Target, a bacterial co-chaperone DjlA N-terminal domain-containing protein: MLNHLRRLLTSAASEERSADKLQIATCALLLEMAYADRSFDPAEEALLRTHLQQHFQLDSAALDGLLANARQARRESADLFQFAREINAVCSLEEKLAIMETLWRIIYADGVLDKYEDALARQLAGLLRLSPRQAIDLKLRVLGEQGRP

Starting design, a 93-residue minibinder: DDDDDDDDERREAREIVEEFLEMMEEYIRRIFRRRGDGGGFRRLMRRMRRKMGILLEFLDRHPRMSIAVLAFLLLVIARVFRRALRRLRRRRR

Here is the predicted structure of the unmutated complex.
Amino acid sequence: MLNHLRRLLTSAASEERSADKLQIATCALLLEMAYADRSFDPAEEALLRTHLQQHFQLDSAALDGLLANARQARRESADLFQFAREINAVCSLEEKLAIMETLWRIIYADGVLDKYEDALARQLAGLLRLSPRQAIDLKLRVLGEQGRP
Amino acid sequence: DDDDDDDDERREAREIVEEFLEMMEEYIRRIFRRRGDGGGFRRLMRRMRRKMGILLEFLDRHPRMSIAVLAFLLLVIARVFRRALRRLRRRRR
């Protein structure tokens, strides 16, 4: 079982309910998004804190604890390379092809290929040890003939 | 019968995805409301909901897929959304 996901998305030290793990996991993901340029506007950071308090109904001490745990969880699992290595260790080729197909569907969902997203997908196919031909075949399958009327 | 543990893990994963989406949407709505850019917010959230929908469909089709796969896909979506949000925040006029 891949316990690294649970530690990333939930509290590793908590013996409590799934709700506490959910709070830490969702907060860690929100912090990943909110630190888009490595700094917050102080007003946006204050808004984030107020929002978290209201959403989870926490007092200030509990919020500080949640944020500390979420930052620790995010730091421990920040590298897509680590997850790719775990996937290679436990997933079959068929499962990895399904993962990669889904990744292309997510990236192309808007009908436009952002160059950073395309480069990321190609890098991740390599990390999953898919051949260039396998990655291209999946990309073409997902993009299909959507440009054809 | 043989899917009890998988069902519990799949339920937990789906809850994380749904909670994250709800919390993110509420937070981002408040930011764009403060900045007066409701159109940009709605377009960004529609794009994000579409991507998260694809992830949720994947979870339904692959209930036995490991939780590491969920984290992998969620982190990719979060990074894609983070870049889109950064671009909108830098286009202040």

The site is largely helical, with a nonpolar surface bordered by charged residues, and all three binder helices reach it. Every structure here is computed, as is every verdict on whether binding rises, falls or holds. Mutations are always in the binder, and each trial is built on and compared with the best design so far.

Trial 1 makes Glu19→Arg and Met23→Val in helix 1. Glu19 hydrogen-bonds to target His55, and Met23 touches target Thr26, Leu30, His51, His55 and Phe56. Given these mutations, the variant is expected to equal the starting design in binding. Arg19 keeps the hydrogen bond and Val23 still reaches Leu30, His55 and Phe56, which may suffice.

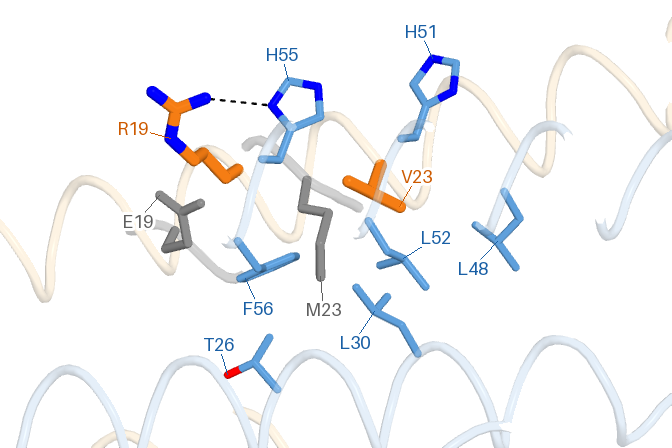
Met23→Val and Glu19→Arg beside target Thr26, Leu30, His55 and Phe56, with old side chains gray, new ones orange and target residues blue. Throughout, dashed lines are the polar contacts of just the one model drawn; a bond that most other predictions lack is treated as absent in the text.

Trial 2 pairs Glu15→Ser with Arg82→Thr. Glu15 rests against target Leu22, while Arg82, in helix 3, forms a salt bridge with target Glu32 near target Arg74. The predicted result is a wash. Ser15 makes no lasting contact and Thr82 touches only target Ala36. Relief from repulsion by Arg74 may offset the lost bridge.

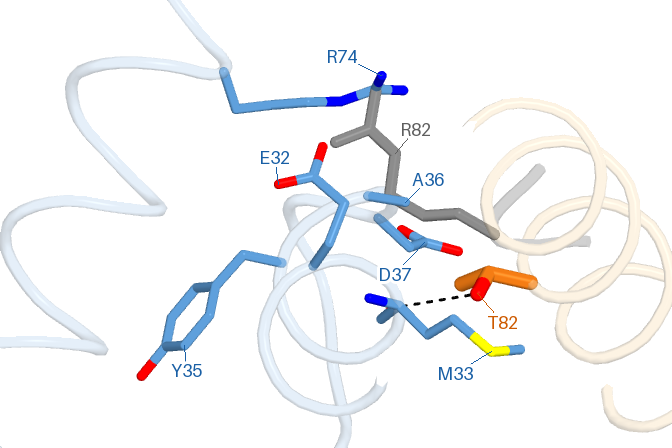
Arg82→Thr with target Glu32, Ala36 and Arg74.

Trial 3 introduces Glu19→Lys, at the partner of target His55, and Ser66→Val, at a loop residue grazing target Val90. What follows for predicted binding is a large impairment. Neither new side chain holds a contact. Since arginine was tolerated at 19, positive charge alone is an unlikely cause; the missing hydrogen bond or a branched residue in the loop could be responsible.

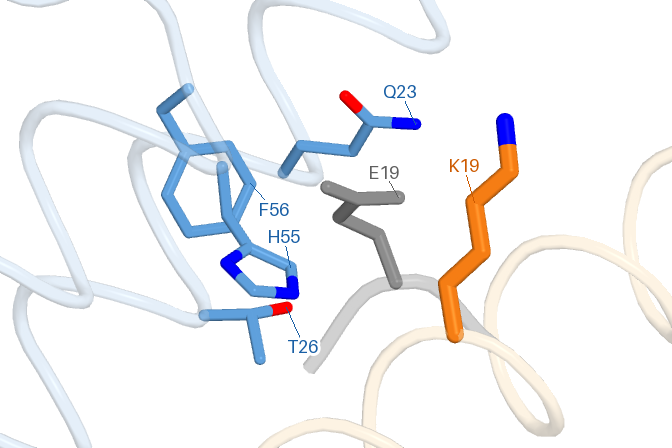
Glu19→Lys with target Thr26, His55 and Phe56.

Trial 4 tests Glu9→Trp, off the interface, and Glu26→Asn, against target His51. Following these mutations, the binder is modelled to bind about as strongly as before. Trp9 finds no partner and Asn26 still meets His51, so that contact apparently needs no charge.

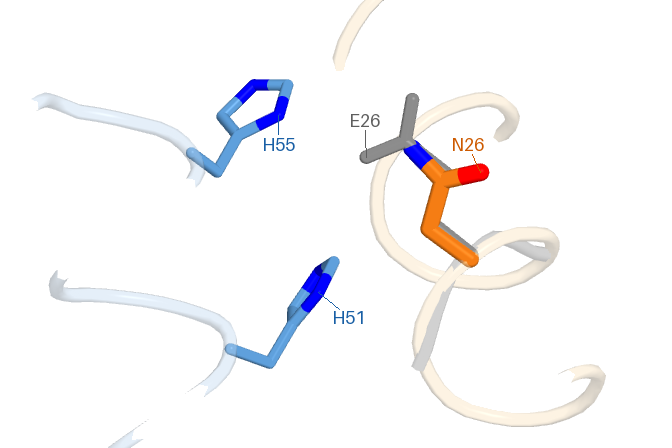
Glu26→Asn with target His51 and His55.

Trial 5 makes Glu15→Asp, beside target Leu22, and Arg30→Gln, where arginine touches target Leu47 and hydrogen-bonds to target Gln54. The computed hold on the target is neither tighter nor looser. Asp15 loses its contact and Gln30 retains only Leu47, suggesting that the lost interactions contribute little. The starting design remains the best so far.

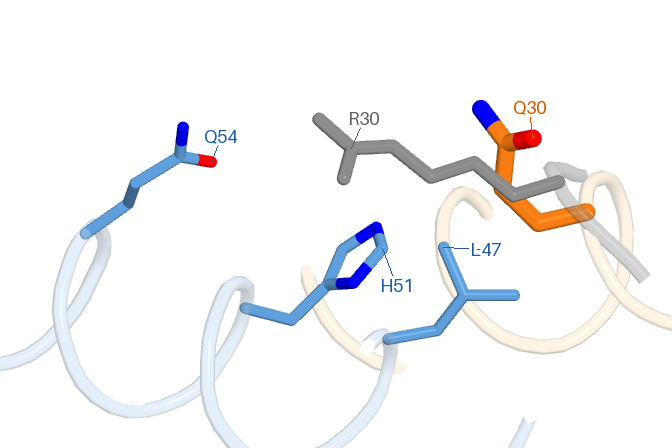
Arg30→Gln with target Leu47, His51 and Gln54.

Trial 6 combines Val69→Ala and Leu70→Val early in helix 3. Val69 sits against target Ile87 and Ile99; Leu70 has no stable partner. The variant is expected to surpass the best design so far, and both mutations are carried forward. Ala69 keeps both isoleucines, Val70 reaches target Leu22, and the binder shifts, bringing its Met24 against target Leu29 and Leu30. Smaller nonpolar side chains may let the helix seat better, though neither mutation is tested alone.

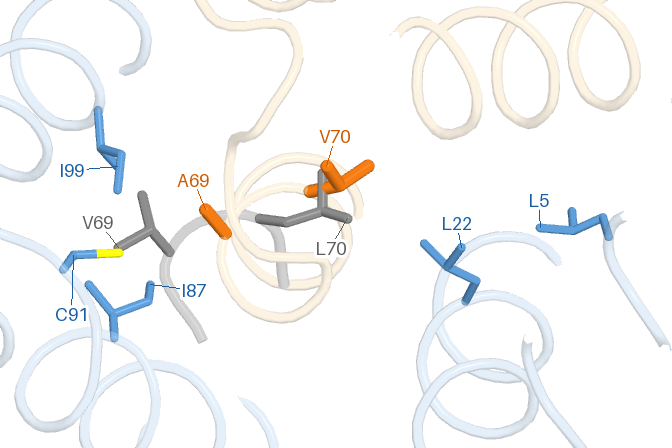
Val69→Ala and Leu70→Val with target Leu22, Ile87 and Ile99.

Trial 7 makes Phe20→Leu and Leu75→Glu. Phe20 touches target Thr26 and Leu29, and Leu75 touches target Ala25, Asp79, Leu80 and Phe83. The effect on modelled binding is a probable wash. Leu20 offers similar nonpolar contact, with target Thr26 and Leu30. Glu75 keeps only Leu80, and the contacts do not explain why this is tolerated.

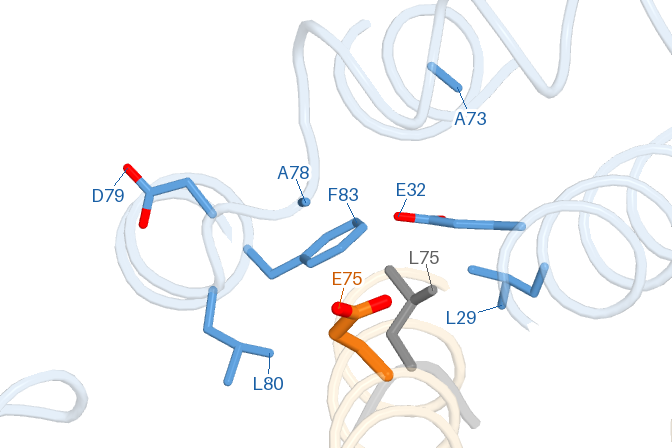
Leu75→Glu with target Asp79, Leu80 and Phe83.

Trial 8 introduces Ile16→Leu and Leu44→Arg. Ile16 lies against target Leu5 and Leu22, and Leu44, in helix 2, against target Met33. What follows for predicted binding is enhancement, and this variant becomes the best design so far. Leu16 retains Leu22. Arg44 still touches Met33 and adds a hydrogen bond to its backbone. A long side chain with a polar tip can serve both roles, a plausible source of the gain, although Leu16 may share the credit.

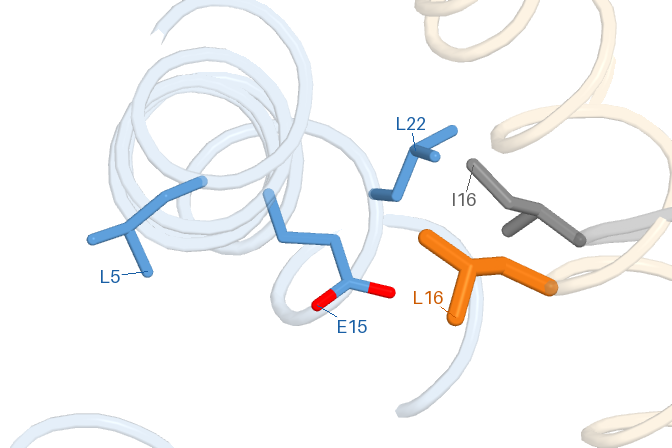
Ile16→Leu with target Leu5 and Leu22.

Trial 9 tests Ala68→Val and Arg89→Lys, at opposite ends of helix 3. Ala68 touches target Glu86, and Arg89 forms a salt bridge with target Asp37. With both mutations, the binder is predicted to bind more weakly. Val68 adds target Phe83, Lys89 switches to target Glu44, and the binder moves, breaking the hydrogen bond from its Tyr27 to target Tyr35. Added bulk at 68 may disturb the seating.

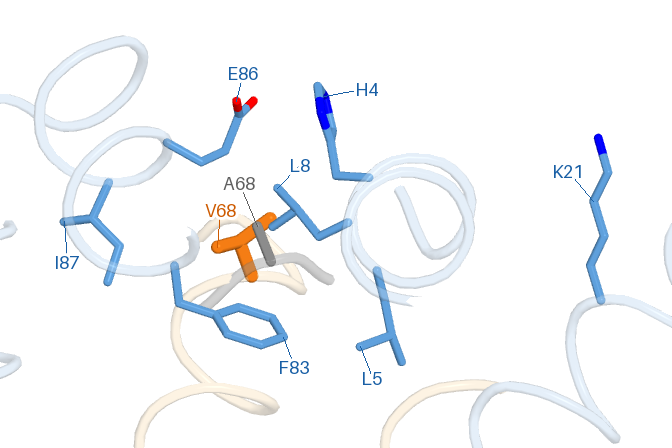
Ala68→Val with target Phe83, Glu86 and Ile87.

Trial 10 makes Glu26→Leu, at a residue now just brushing target His51, and Leu74→Gln, against target Ala25. The computed hold is looser. Leu26 has no lasting contact, Gln74 hydrogen-bonds to target Thr26, and the binder is displaced. With position 26 so peripheral, a polar amide in a largely nonpolar patch is the likelier cause.

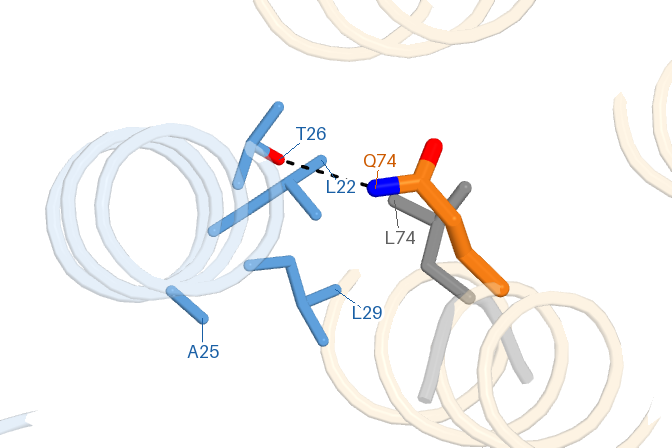
Leu74→Gln with target Ala25, Thr26 and Leu29.

Trial 11 pairs the reversion Arg44→Leu with Ile67→Leu. Arg44 engages target Met33, and Ile67 touches target Ser18 and Leu22. The variant is expected to fall short of the best design so far. Neither leucine keeps a contact. This fits a useful role for Arg44, but the branching of Ile67 may matter too.

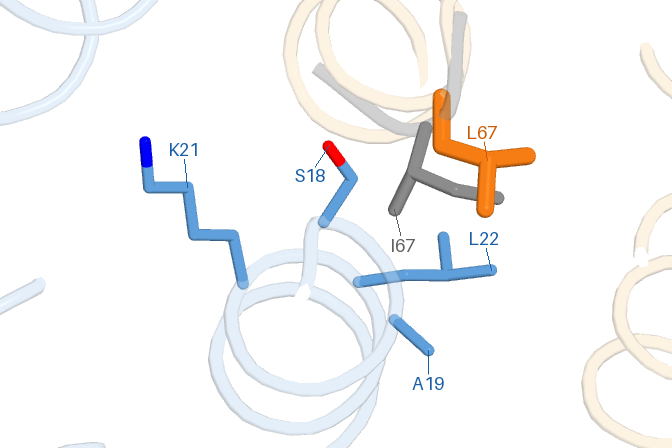
Ile67→Leu with target Ser18, Lys21 and Leu22.

Trial 12 introduces Phe72→Tyr and Ala78→Arg in helix 3. Phe72 nestles among target Leu80, Phe83, Ile87, Ile99, Leu124 and Leu128, while Ala78 faces target Leu29. Modelled binding shows a probable impairment. Tyr72 hydrogen-bonds to the Leu124 backbone but loses Ile99, Arg78 finds no partner, and the binder shifts. Either a hydroxyl in the oily pocket or a bulky charge facing Leu29 could be costly.

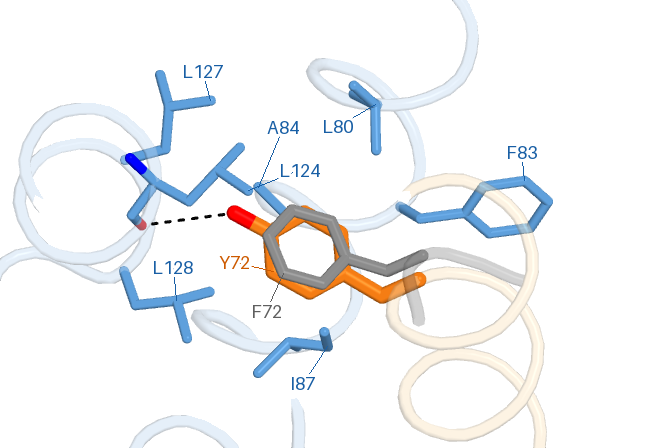
Phe72→Tyr with target Leu80, Phe83, Ile87, Leu124 and Leu128.

Trial 13 makes Met24→Phe, against target Leu30 and Met33, and Arg30→Glu, against target Leu47. The predicted consequence is impaired binding. Phe24 adds target Leu29, whereas Glu30 hardly reaches Leu47. The contacts leave the cause unclear: a rigid ring may fit less well than methionine, or the nearby acidic residues of the target may disfavor glutamate where they accepted glutamine.

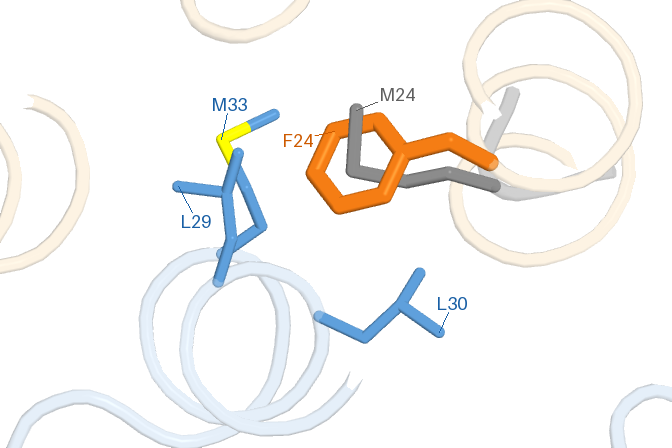
Met24→Phe with target Leu29, Leu30 and Met33.

Trial 14 tests Arg44→Glu and Met45→Ala, both at residues touching target Met33. Following these mutations, the binder is computed to bind more weakly. Both contacts vanish, as do the hydrogen bonds of binder Tyr27. Glutamate cannot donate arginine's hydrogen bond and alanine is probably too short, so either could contribute.

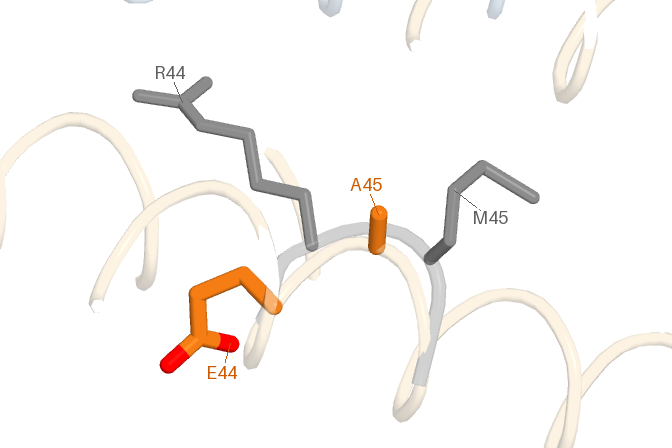
Arg44→Glu and Met45→Ala, with the old binder laid onto the new pose and no target residue close enough to draw.

Trial 15 combines Ala71→Arg and Arg87→Ile. Ala71 touches target Lys21 and Phe83, and Arg87 forms salt bridges with target Asp114 and Glu117. The predicted hold on the target loosens. Arg71 keeps only Phe83, Ile87 of the binder contacts nothing, and the binder repositions. The lost bridges, or a large cation near Lys21, could account for this.

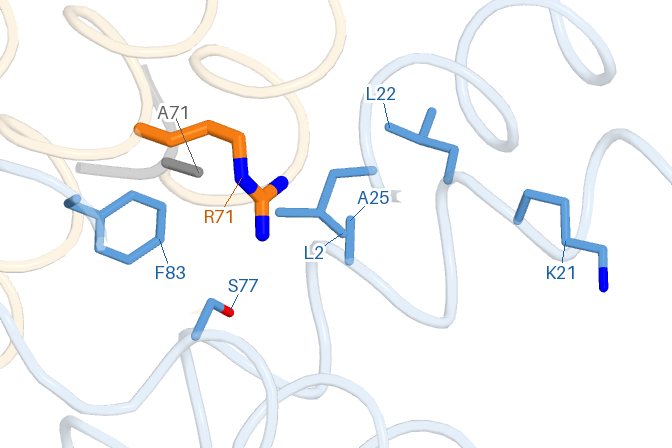
Ala71→Arg with target Lys21, Leu22 and Phe83.

Trial 16 makes Phe20→Lys and Arg82→Asn. Phe20 now touches target Thr26 and Leu30; Arg82 pairs with target Glu32 and hydrogen-bonds to the backbone of target Arg74. The variant is expected to match the best design so far, which is retained. Lys20 lies against target Thr26 and Phe56, presumably through its aliphatic stem. Asn82 hydrogen-bonds to Glu32, again suggesting that this salt bridge is dispensable.

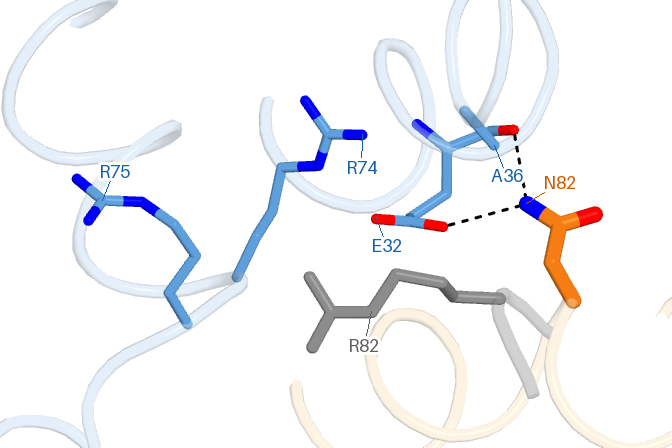
Arg82→Asn with target Glu32, Ala36 and Arg74.

Trial 17 introduces Phe20→Glu, beside target Thr26 and Leu30, and Tyr27→Arg. Tyr27 touches target Leu30, Leu47, Leu48 and His51 and hydrogen-bonds to target Tyr35 and the Glu44 backbone. The modelled result is a large impairment. Glu20 hydrogen-bonds to target His55, but Arg27 holds none of tyrosine's contacts. Because position 20 accepted leucine and lysine, losing the tyrosine is the likelier cause, although glutamate at 20 is not tested separately.

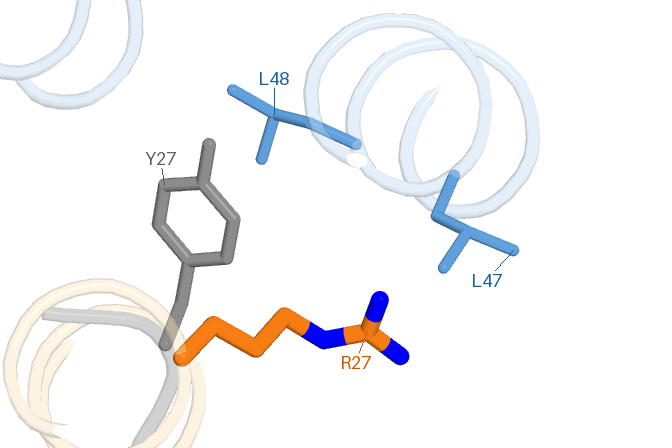
Tyr27→Arg with target Leu47 and Leu48, the old binder laid onto the new pose.

The best design overall is that of trial 8, carrying Ile16→Leu, Leu44→Arg, Val69→Ala and Leu70→Val. It is predicted to bind far better than the starting design, with a confidently modelled interface.

Final sequence: DDDDDDDDERREARELVEEFLEMMEEYIRRIFRRRGDGGGFRRRMRRMRRKMGILLEFLDRHPRMSIAAVAFLLLVIARVFRRALRRLRRRRR

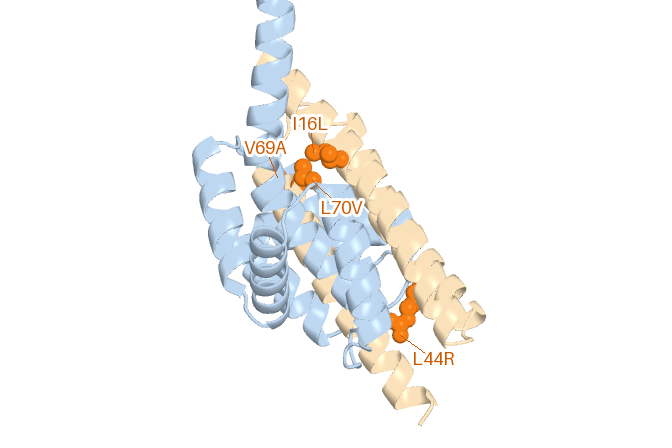
The final complex, with the target pale blue, the binder pale orange and side chains that differ from the start as orange spheres.

For this target, the predictions favor a closely fitted nonpolar core with polar anchors at its rim, although paired mutations make each assignment an inference. In helix 3, they favor phenylalanine at 72 in the pocket lined by target Phe83, Ile87 and Leu124, alanine at 68, 69, 71 and 78, and aliphatic residues at 67, 70 and 74. In helix 1, they favor methionine at 24 and tyrosine at 27, whose ring meets the target's leucines and whose hydrogen bond to target Tyr35 disappears in most of the later variants predicted to be weaker. Around target Met33 they favor arginine at 44 and methionine at 45, and near target Asp114 and Glu117, arginine at 87. Binder positions 15, 20 and 82 accept varied side chains. The predictions argue against adding bulk or polar groups to the close-fitting face of helix 3, even where a new hydrogen bond forms, and against replacing the anchors at 27 and 44.